# Side-chain swaps in a minibinder against bacterial peptide deformylase

The starting design was a 94-residue minibinder that laid two helices against bacterial peptide deformylase, the enzyme that removes the formyl group from new proteins.

Target: MAIRNIRTNGDEVLRKQCKNVKEITPRTIKLIKDMAETMYEADGVGLAAPQVGILQRIFVIDVFDDEGLRVFINPEILEVSGSQIGEEGCLSVPGESFEVERANYVKVKAFNEKGEEFVLEATELLARAILHENDHLNGKLFIDYVK

Starting design: DLEKLIKEKESKRKVDILKRLMSILRKLRRSGDDEEVDKEIAKEFKKLLRENFDDPELEKKVLDKDAIRKVIMKLLWNLKEVLSSEKGAYTFKF

Predicted starting complex, target first:
Amino acid sequence: MAIRNIRTNGDEVLRKQCKNVKEITPRTIKLIKDMAETMYEADGVGLAAPQVGILQRIFVIDVFDDEGLRVFINPEILEVSGSQIGEEGCLSVPGESFEVERANYVKVKAFNEKGEEFVLEATELLARAILHENDHLNGKLFIDYVK
Amino acid sequence: DLEKLIKEKESKRKVDILKRLMSILRKLRRSGDDEEVDKEIAKEFKKLLRENFDDPELEKKVLDKDAIRKVIMKLLWNLKEVLSSEKGAYTFKF
């Protein structure tokens, strides 16, 4: 198990587009495990691969519900609706928090670490987490919504 | 009962309790069937309950790993709800 270095705002990697994962390899599984441990060590509820310097379309989420850790590989947002306003922080923008308006409902398709396709419907904190992490895969930071 | 006690806590104390509960839940999920680790987790959880709640009946409910998980999940749910309504009290990090 390894803790990875979390890249912070100003690092060019956070502004790049991530590439789809073509194959889930032992290296992919190690990355996912390291991402989860890095997220937990930092007291986060989500972490995307570019936040640890890897430009792959992978993020992990644990909002401490009954499902535990969730892994999203090659996520695709199928539907959004509703609205919520809430505080967001980012492990890559330490010491900053702002209210961000997000959709309150998200339908997302992705692959888990076993390579199985799934569709998830999420609301509230989980929806916010999915949308926040998905933005990282496209080079967007939550501070882009301020102002 | 539990909900009442949590709601009466100060925002800063509630945030500390939230973080400690999340830490304990992570340990519980990782422990597998290691009885010594489970006993250590139970001691940590009971200490948290004693330090932050005046409810000896709550400590009696901490009988096994499943009971601990159920109590933690209930406490986490109530704390998330309360803290989300208190602007600036706790910010989830992504």

Binder helices 1 and 4 flanked the acidic target loop containing Phe64. The binder's C-terminal tail hydrogen-bonded to the target backbone and ended with Phe94 in a pocket. All structures and binding outcomes were computed rather than measured.

## Trial 1: p.Met22Arg + p.Arg26Leu + p.Phe92Pro

In binder helix 1, Met22 and Arg26 touched target Phe64, and the arginine also met target Tyr40 and Asp43. Tail residue Phe92 lay against target Val45 and Leu125. The variant was expected to bind more strongly than the starting design and became the running best.

Binder Arg22 and Leu26 kept the aromatic contacts, although the salt bridge from position 26 was lost. Binder Pro92 retained target Leu125 and a backbone hydrogen bond to target Gly89, perhaps while stiffening the tail.

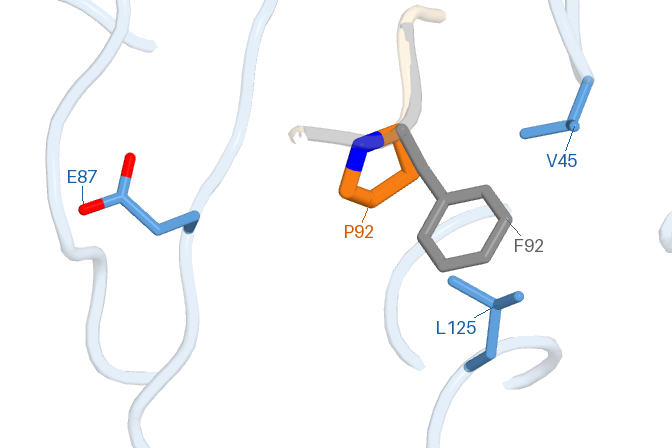
p.Phe92Pro, with the old side chain gray, the new one orange, and target Val45, Glu87 and Leu125 blue. Dashes in these pictures mark polar contacts in a single prediction; some don't hold up in repeat predictions, and the text doesn't count them.

## Trial 2: p.Arg22Val + p.Arg30Asp + p.Lys87Tyr + p.Phe94Asn

Binder Arg22 touched target Phe64, Arg30 paired with target Glu37, and Lys87 grazed target Glu99. Binder Phe94 sat among target Val45, Glu88, Leu125, Arg128, Ala129 and His132. Modelled in complex, the variant seemed a far weaker binder than the running best. No reliable pose emerged; asparagine probably underfilled the pocket, and aspartate may have repelled target Glu37.

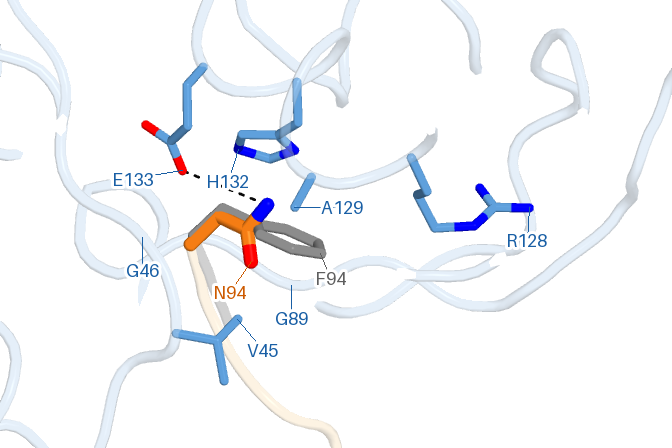
p.Phe94Asn beside target Val45, Ala129 and His132.

## Trial 3: p.Arg22Gln + p.Leu25Pro + p.Leu26Lys + p.Phe94Ile

Binder Arg22, Leu26 and, marginally, Leu25 contacted target Phe64, while Phe94 filled the pocket. Predicted affinity stood far below that of the running best. The binder's placement was uncertain, and proline may have distorted helix 1.

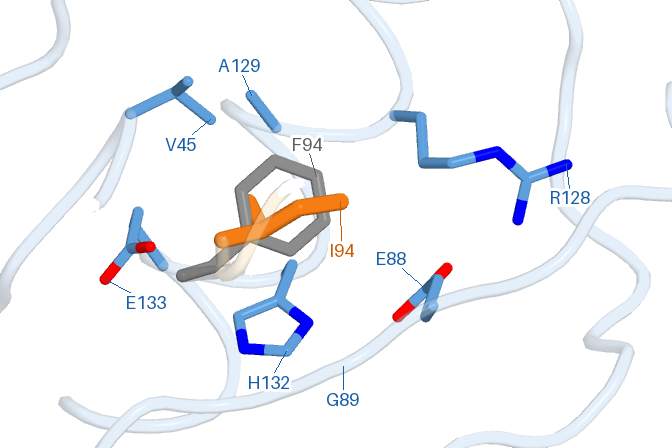
p.Phe94Ile beside target Val45, Arg128 and His132.

## Trial 4: p.Leu25Phe + p.Arg69Trp + p.Phe94Leu

Binder Leu25 and Arg69 lightly touched target Phe64 and Asp66, respectively, away from the pocket holding Phe94. Versus the running best, the variant was predicted to bind far worse. It lacked a dependable pose, possibly because leucine could not replace a flat ring.

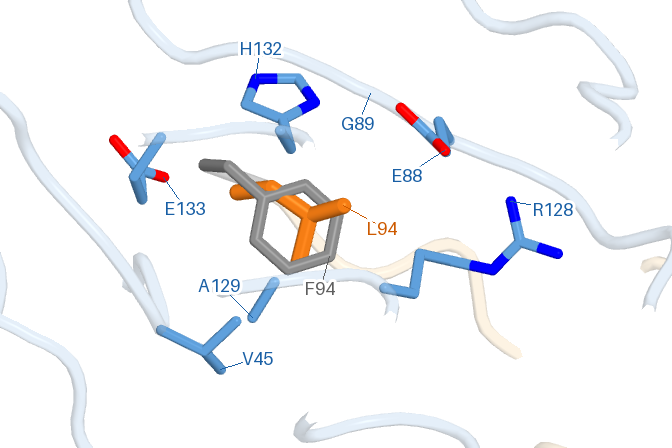
p.Phe94Leu among target Val45, Glu88 and His132.

## Trial 5: p.Leu25Trp + p.Arg30Leu + p.Tyr90Phe + p.Lys93Ile

Binder Leu25 grazed target Phe64, and Arg30 paired with target Glu37. In the tail, Tyr90 had no stable partner, while Lys93 met target Leu91 and the backbone of target Val45. Much weaker binding than the running best was expected. The docking was unresolved, though removing a salt bridge and placing a β-branched residue in the tail were plausible costs.

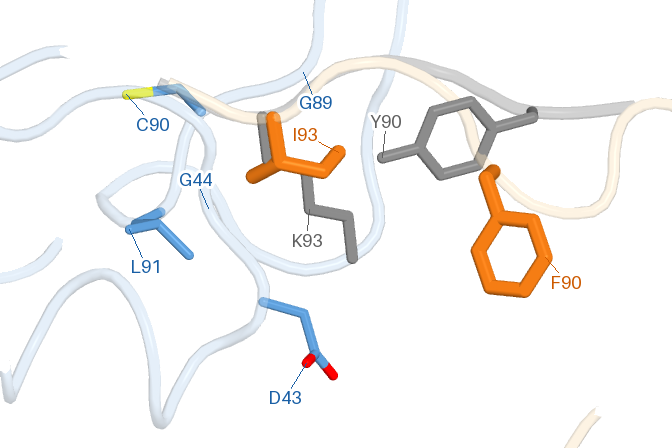
p.Lys93Ile + p.Tyr90Phe near target Asp43, Gly89 and Leu91.

## Trial 6: p.Leu76Asn + p.Phe94Trp

Leu76, in binder helix 4, brushed target Phe64, and Phe94 occupied the pocket. The modelled variant appeared a far weaker binder than the running best.

Yet binder Trp94 kept the pocket packing and hydrogen-bonded to target His132, losing only a backbone bond to target Gln51, while Asn76 still grazed target Phe64. These contacts did not explain so large a drop.

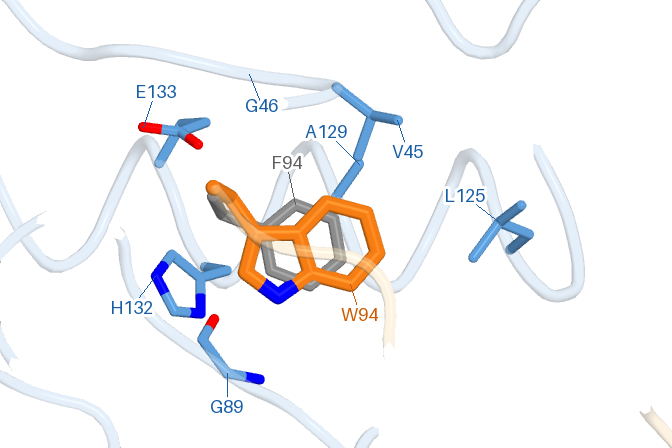
p.Phe94Trp among target Val45, Gly89 and His132.

## Trial 7: p.Arg22Trp + p.Lys87His + p.Thr91Asp

Binder Arg22 rested on target Phe64, Lys87 skimmed target Glu99, and Thr91 lay against target Glu87, Glu88 and Ser97. Computed affinity fell far below that of the running best. No trustworthy pose was found, but aspartate beside two glutamates suggested charge repulsion.

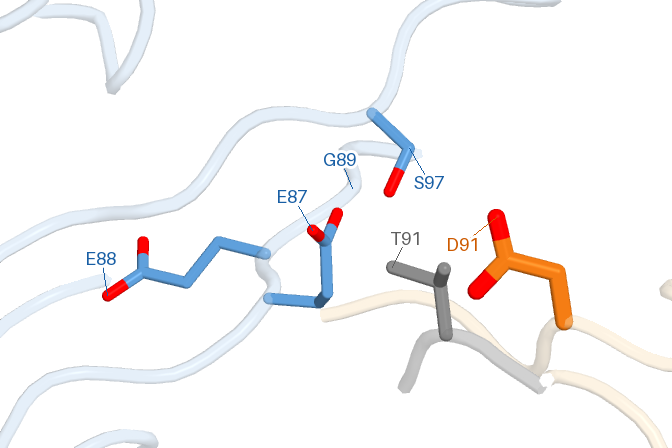
p.Thr91Asp beside target Glu87, Glu88 and Ser97.

## Trial 8: p.Arg22Lys + p.Thr91Pro

Binder Arg22 touched target Phe64, and Thr91 faced the target strands carrying Glu87, Glu88 and Ser97. Versus the running best, the variant was predicted to bind better, and both swaps were carried forward.

Binder Lys22 added a salt bridge to target Asp43, and Pro91 rested on target Glu87 and Ser97. Hydrogen bonds appeared from binder Lys80, Gly88 and Tyr90 to target Val63, Glu87 and Asp43, respectively. The charge pair, a tail stiffened by consecutive prolines, or both may have helped.

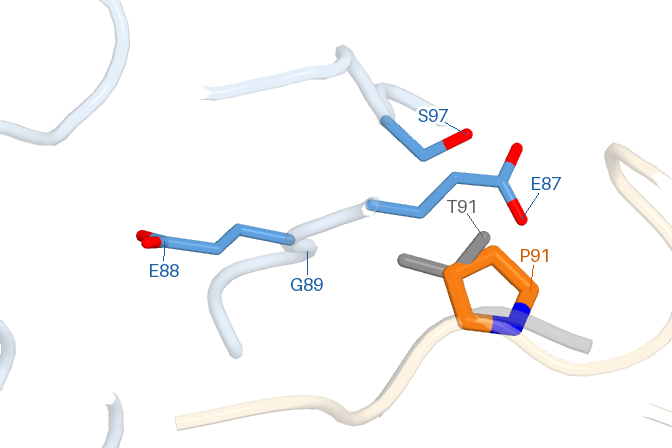
p.Thr91Pro beside target Glu87, Glu88 and Ser97.

## Trial 9: p.Arg29Lys + p.Leu76Glu + p.Pro91Ala

Binder Arg29 paired with target Asp62, Leu76 grazed target Phe64, and Pro91 contacted target Glu87 and Ser97. The variant was expected to bind far more weakly than the running best. Its pose was unreliable; glutamate near the acidic loop and a looser tail were possible causes.

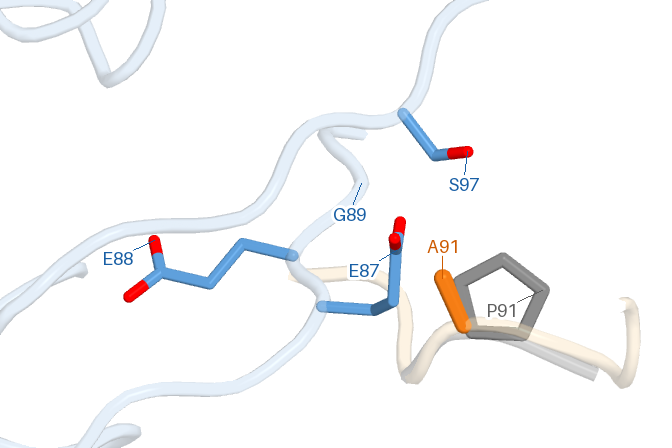
p.Pro91Ala near target Glu87 and Ser97.

## Trial 10: p.Leu25Lys + p.Lys80Met + p.Lys87Arg + p.Phe94Met

Binder Leu25 leaned on target Phe64, Lys80 hydrogen-bonded to target Val63, Lys87 brushed target Glu87, and Phe94 held the pocket. Modelled with the target, the variant seemed far weaker than the running best. It could not be placed confidently, and flexible methionine may have anchored the tail poorly.

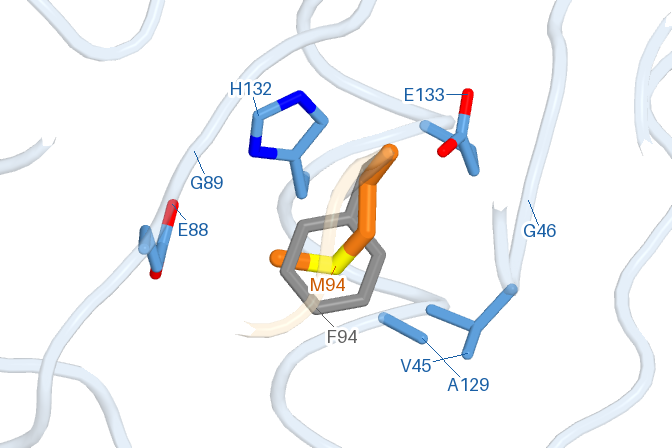
p.Phe94Met among target Val45, Ala129 and His132.

## Trial 11: p.Arg30Leu + p.Arg69Met + p.Lys80Gln + p.Tyr90Leu

Binder Arg30 and Arg69 formed salt bridges with target Glu37 and Asp66, while binder Lys80 and Tyr90 hydrogen-bonded to target Val63 and Asp43. Predicted affinity stood far below that of the running best. No clear pose resulted, and shedding three positive charges probably suited this acidic surface badly.

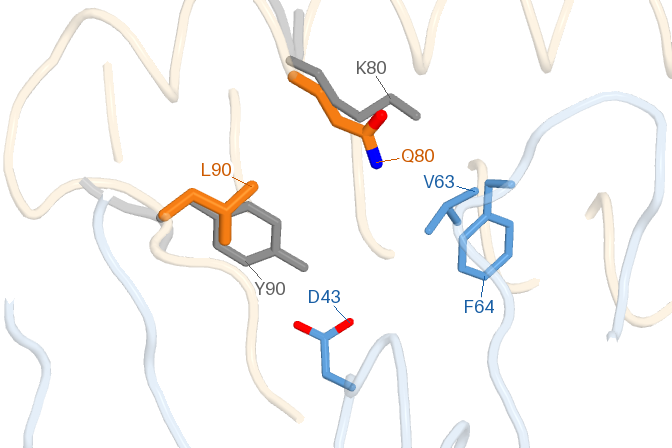
p.Lys80Gln + p.Tyr90Leu near target Asp43, Val63 and Phe64.

## Trial 12: p.Lys22Val + p.Lys87Tyr + p.Pro92Arg + p.Phe94Tyr

Binder Lys22 engaged target Asp43 and Phe64. In the tail, Lys87 grazed target Glu87, Pro92 touched target Glu87 and Leu125, and Phe94 filled the pocket. Versus the running best, computed binding was far worse. The arrangement was uncertain; a lost salt bridge, a freer tail or a buried hydroxyl could each have contributed.

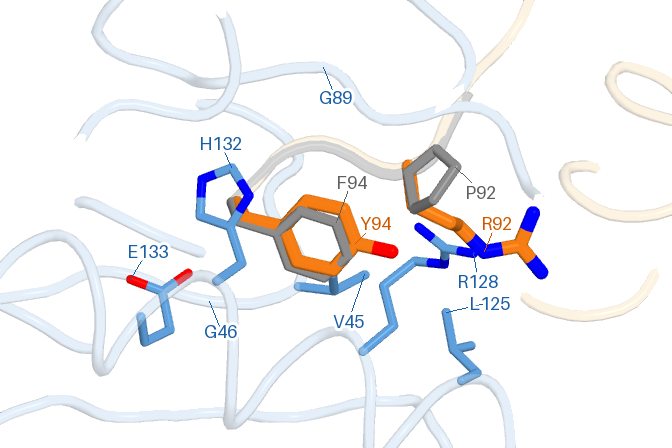
p.Phe94Tyr + p.Pro92Arg near target Val45, Leu125 and His132.

## Trial 13: p.Leu18Tyr + p.Lys22Arg

Leu18, in binder helix 1, had no consistent contact, whereas Lys22 paired with target Asp43 and touched target Phe64. Weaker binding than the running best was expected.

Binder Tyr18 scarcely reached target Phe64. Binder Arg22 hydrogen-bonded to the backbone of target Gly44 but made no salt bridge, and Tyr90 stopped packing against target Asp43. Lysine may have fitted this site better.

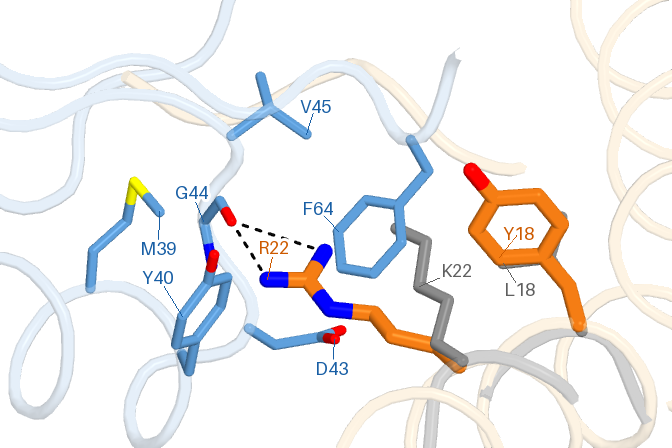
p.Lys22Arg + p.Leu18Tyr near target Asp43, Gly44 and Phe64.

## Trial 14: p.Leu26Val + p.Phe94Ile

Binder Leu26 lay against target Tyr40 and Phe64, with Phe94 in the pocket. In the modelled complex, the variant seemed a weaker binder than the running best.

Binder Val26 kept both partners, but Ile94 lost target Leu125 and the backbone bonds to target Gln51 and Leu91. Neighbouring binder Lys93 also lost packing, suggesting that isoleucine seated the tail less well.

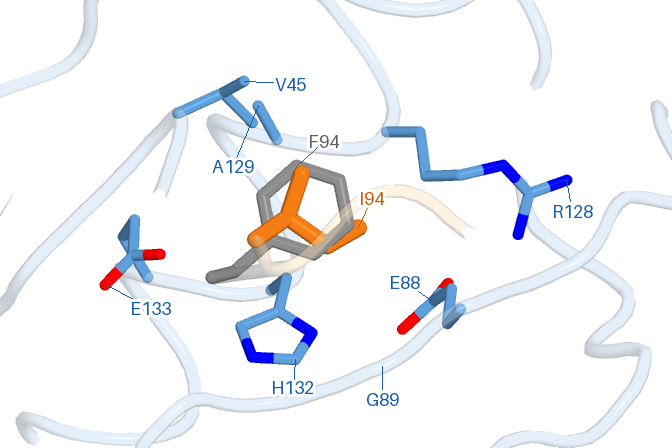
p.Phe94Ile among target Val45, Gly89 and His132.

## Trial 15: p.Met73Ile + p.Leu76Ile + p.Lys80Gln + p.Ser84Met

Along binder helix 4, Met73 touched target Asp65, Leu76 grazed target Phe64, Lys80 bonded to the backbone of target Val63, and Ser84 had no stable partner. Predicted affinity stood above that of the running best, and all four swaps were carried forward.

Binder Ile73 spanned target Asp65 and Asp66, and Ile76 settled against target Phe64. Binder Gln80 lost the hydrogen bond and Met84 remained unengaged, but binder Trp77 and Arg29 gained bonds to the target backbone at Val63 and Asp65. The helix may have fitted the loop more closely.

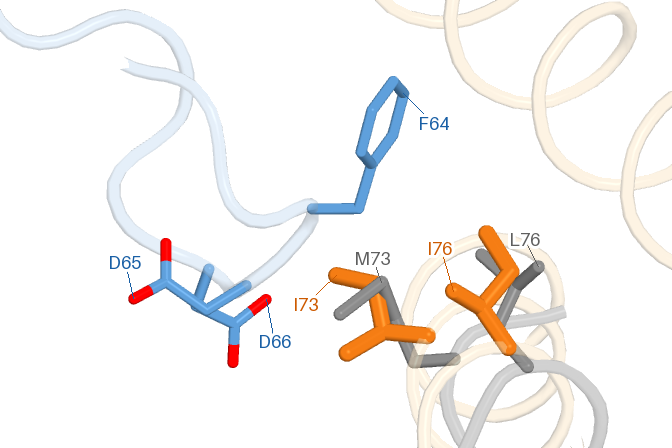
p.Met73Ile + p.Leu76Ile beside target Phe64, Asp65 and Asp66.

## Trial 16: p.Lys22Gly + p.Leu25Ile + p.Arg30Glu + p.Arg69Tyr

Binder Lys22, Arg30 and Arg69 paired with target Asp43, Glu37 and Asp66, respectively, and Leu25 touched target Phe64. Versus the running best, the variant was predicted to bind far worse.

All three salt bridges disappeared, as did the contacts of binder Arg29 with target Asp62 and of Leu26 with target Phe64. Binder Glu30 paired with target Lys33, and Tyr69 bonded to the target backbone at Asp65 and Gly68, apparently without compensating.

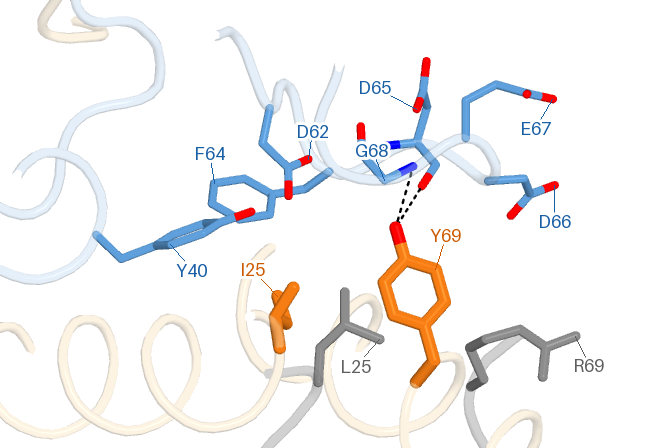
p.Arg69Tyr + p.Leu25Ile near target Phe64, Asp65, Asp66 and Gly68.

## The resulting design and the target's preferences

The best design came from trial 15 and was predicted to bind far better than the start, with a confidently modelled interface. It carried p.Met22Lys + p.Arg26Leu + p.Met73Ile + p.Leu76Ile + p.Lys80Gln + p.Ser84Met + p.Thr91Pro + p.Phe92Pro.

Final design: DLEKLIKEKESKRKVDILKRLKSILLKLRRSGDDEEVDKEIAKEFKKLLRENFDDPELEKKVLDKDAIRKVIIKLIWNLQEVLMSEKGAYPPKF

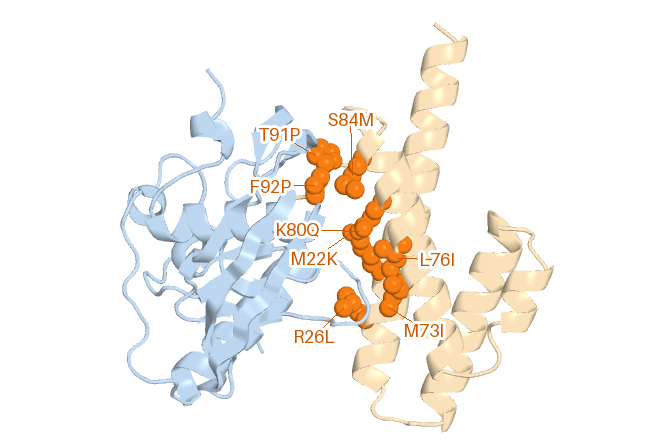
The whole final complex, with the target pale blue, the binder pale orange and side chains differing from the start as orange spheres.

No trial made a single swap, so preferences at individual positions remained inferences. The predictions favored a binder tail with prolines at 91 and 92, Tyr90 bonded to target Asp43, and backbone hydrogen bonds leading Phe94 into the pocket. Around target Phe64, they favored aliphatic side chains at binder positions 25, 26, 73 and 76, supported by Trp77. They also favored positive charges at binder positions 22, 29, 30 and 69, facing target Asp43, Asp62, Glu37 and Asp66.

The predictions argued against removing those charges, adding acids beside the target's acidic patches, or putting proline in helix 1. Every variant that replaced binder Phe94, whether with a polar, aliphatic or larger aromatic residue, was predicted to bind worse.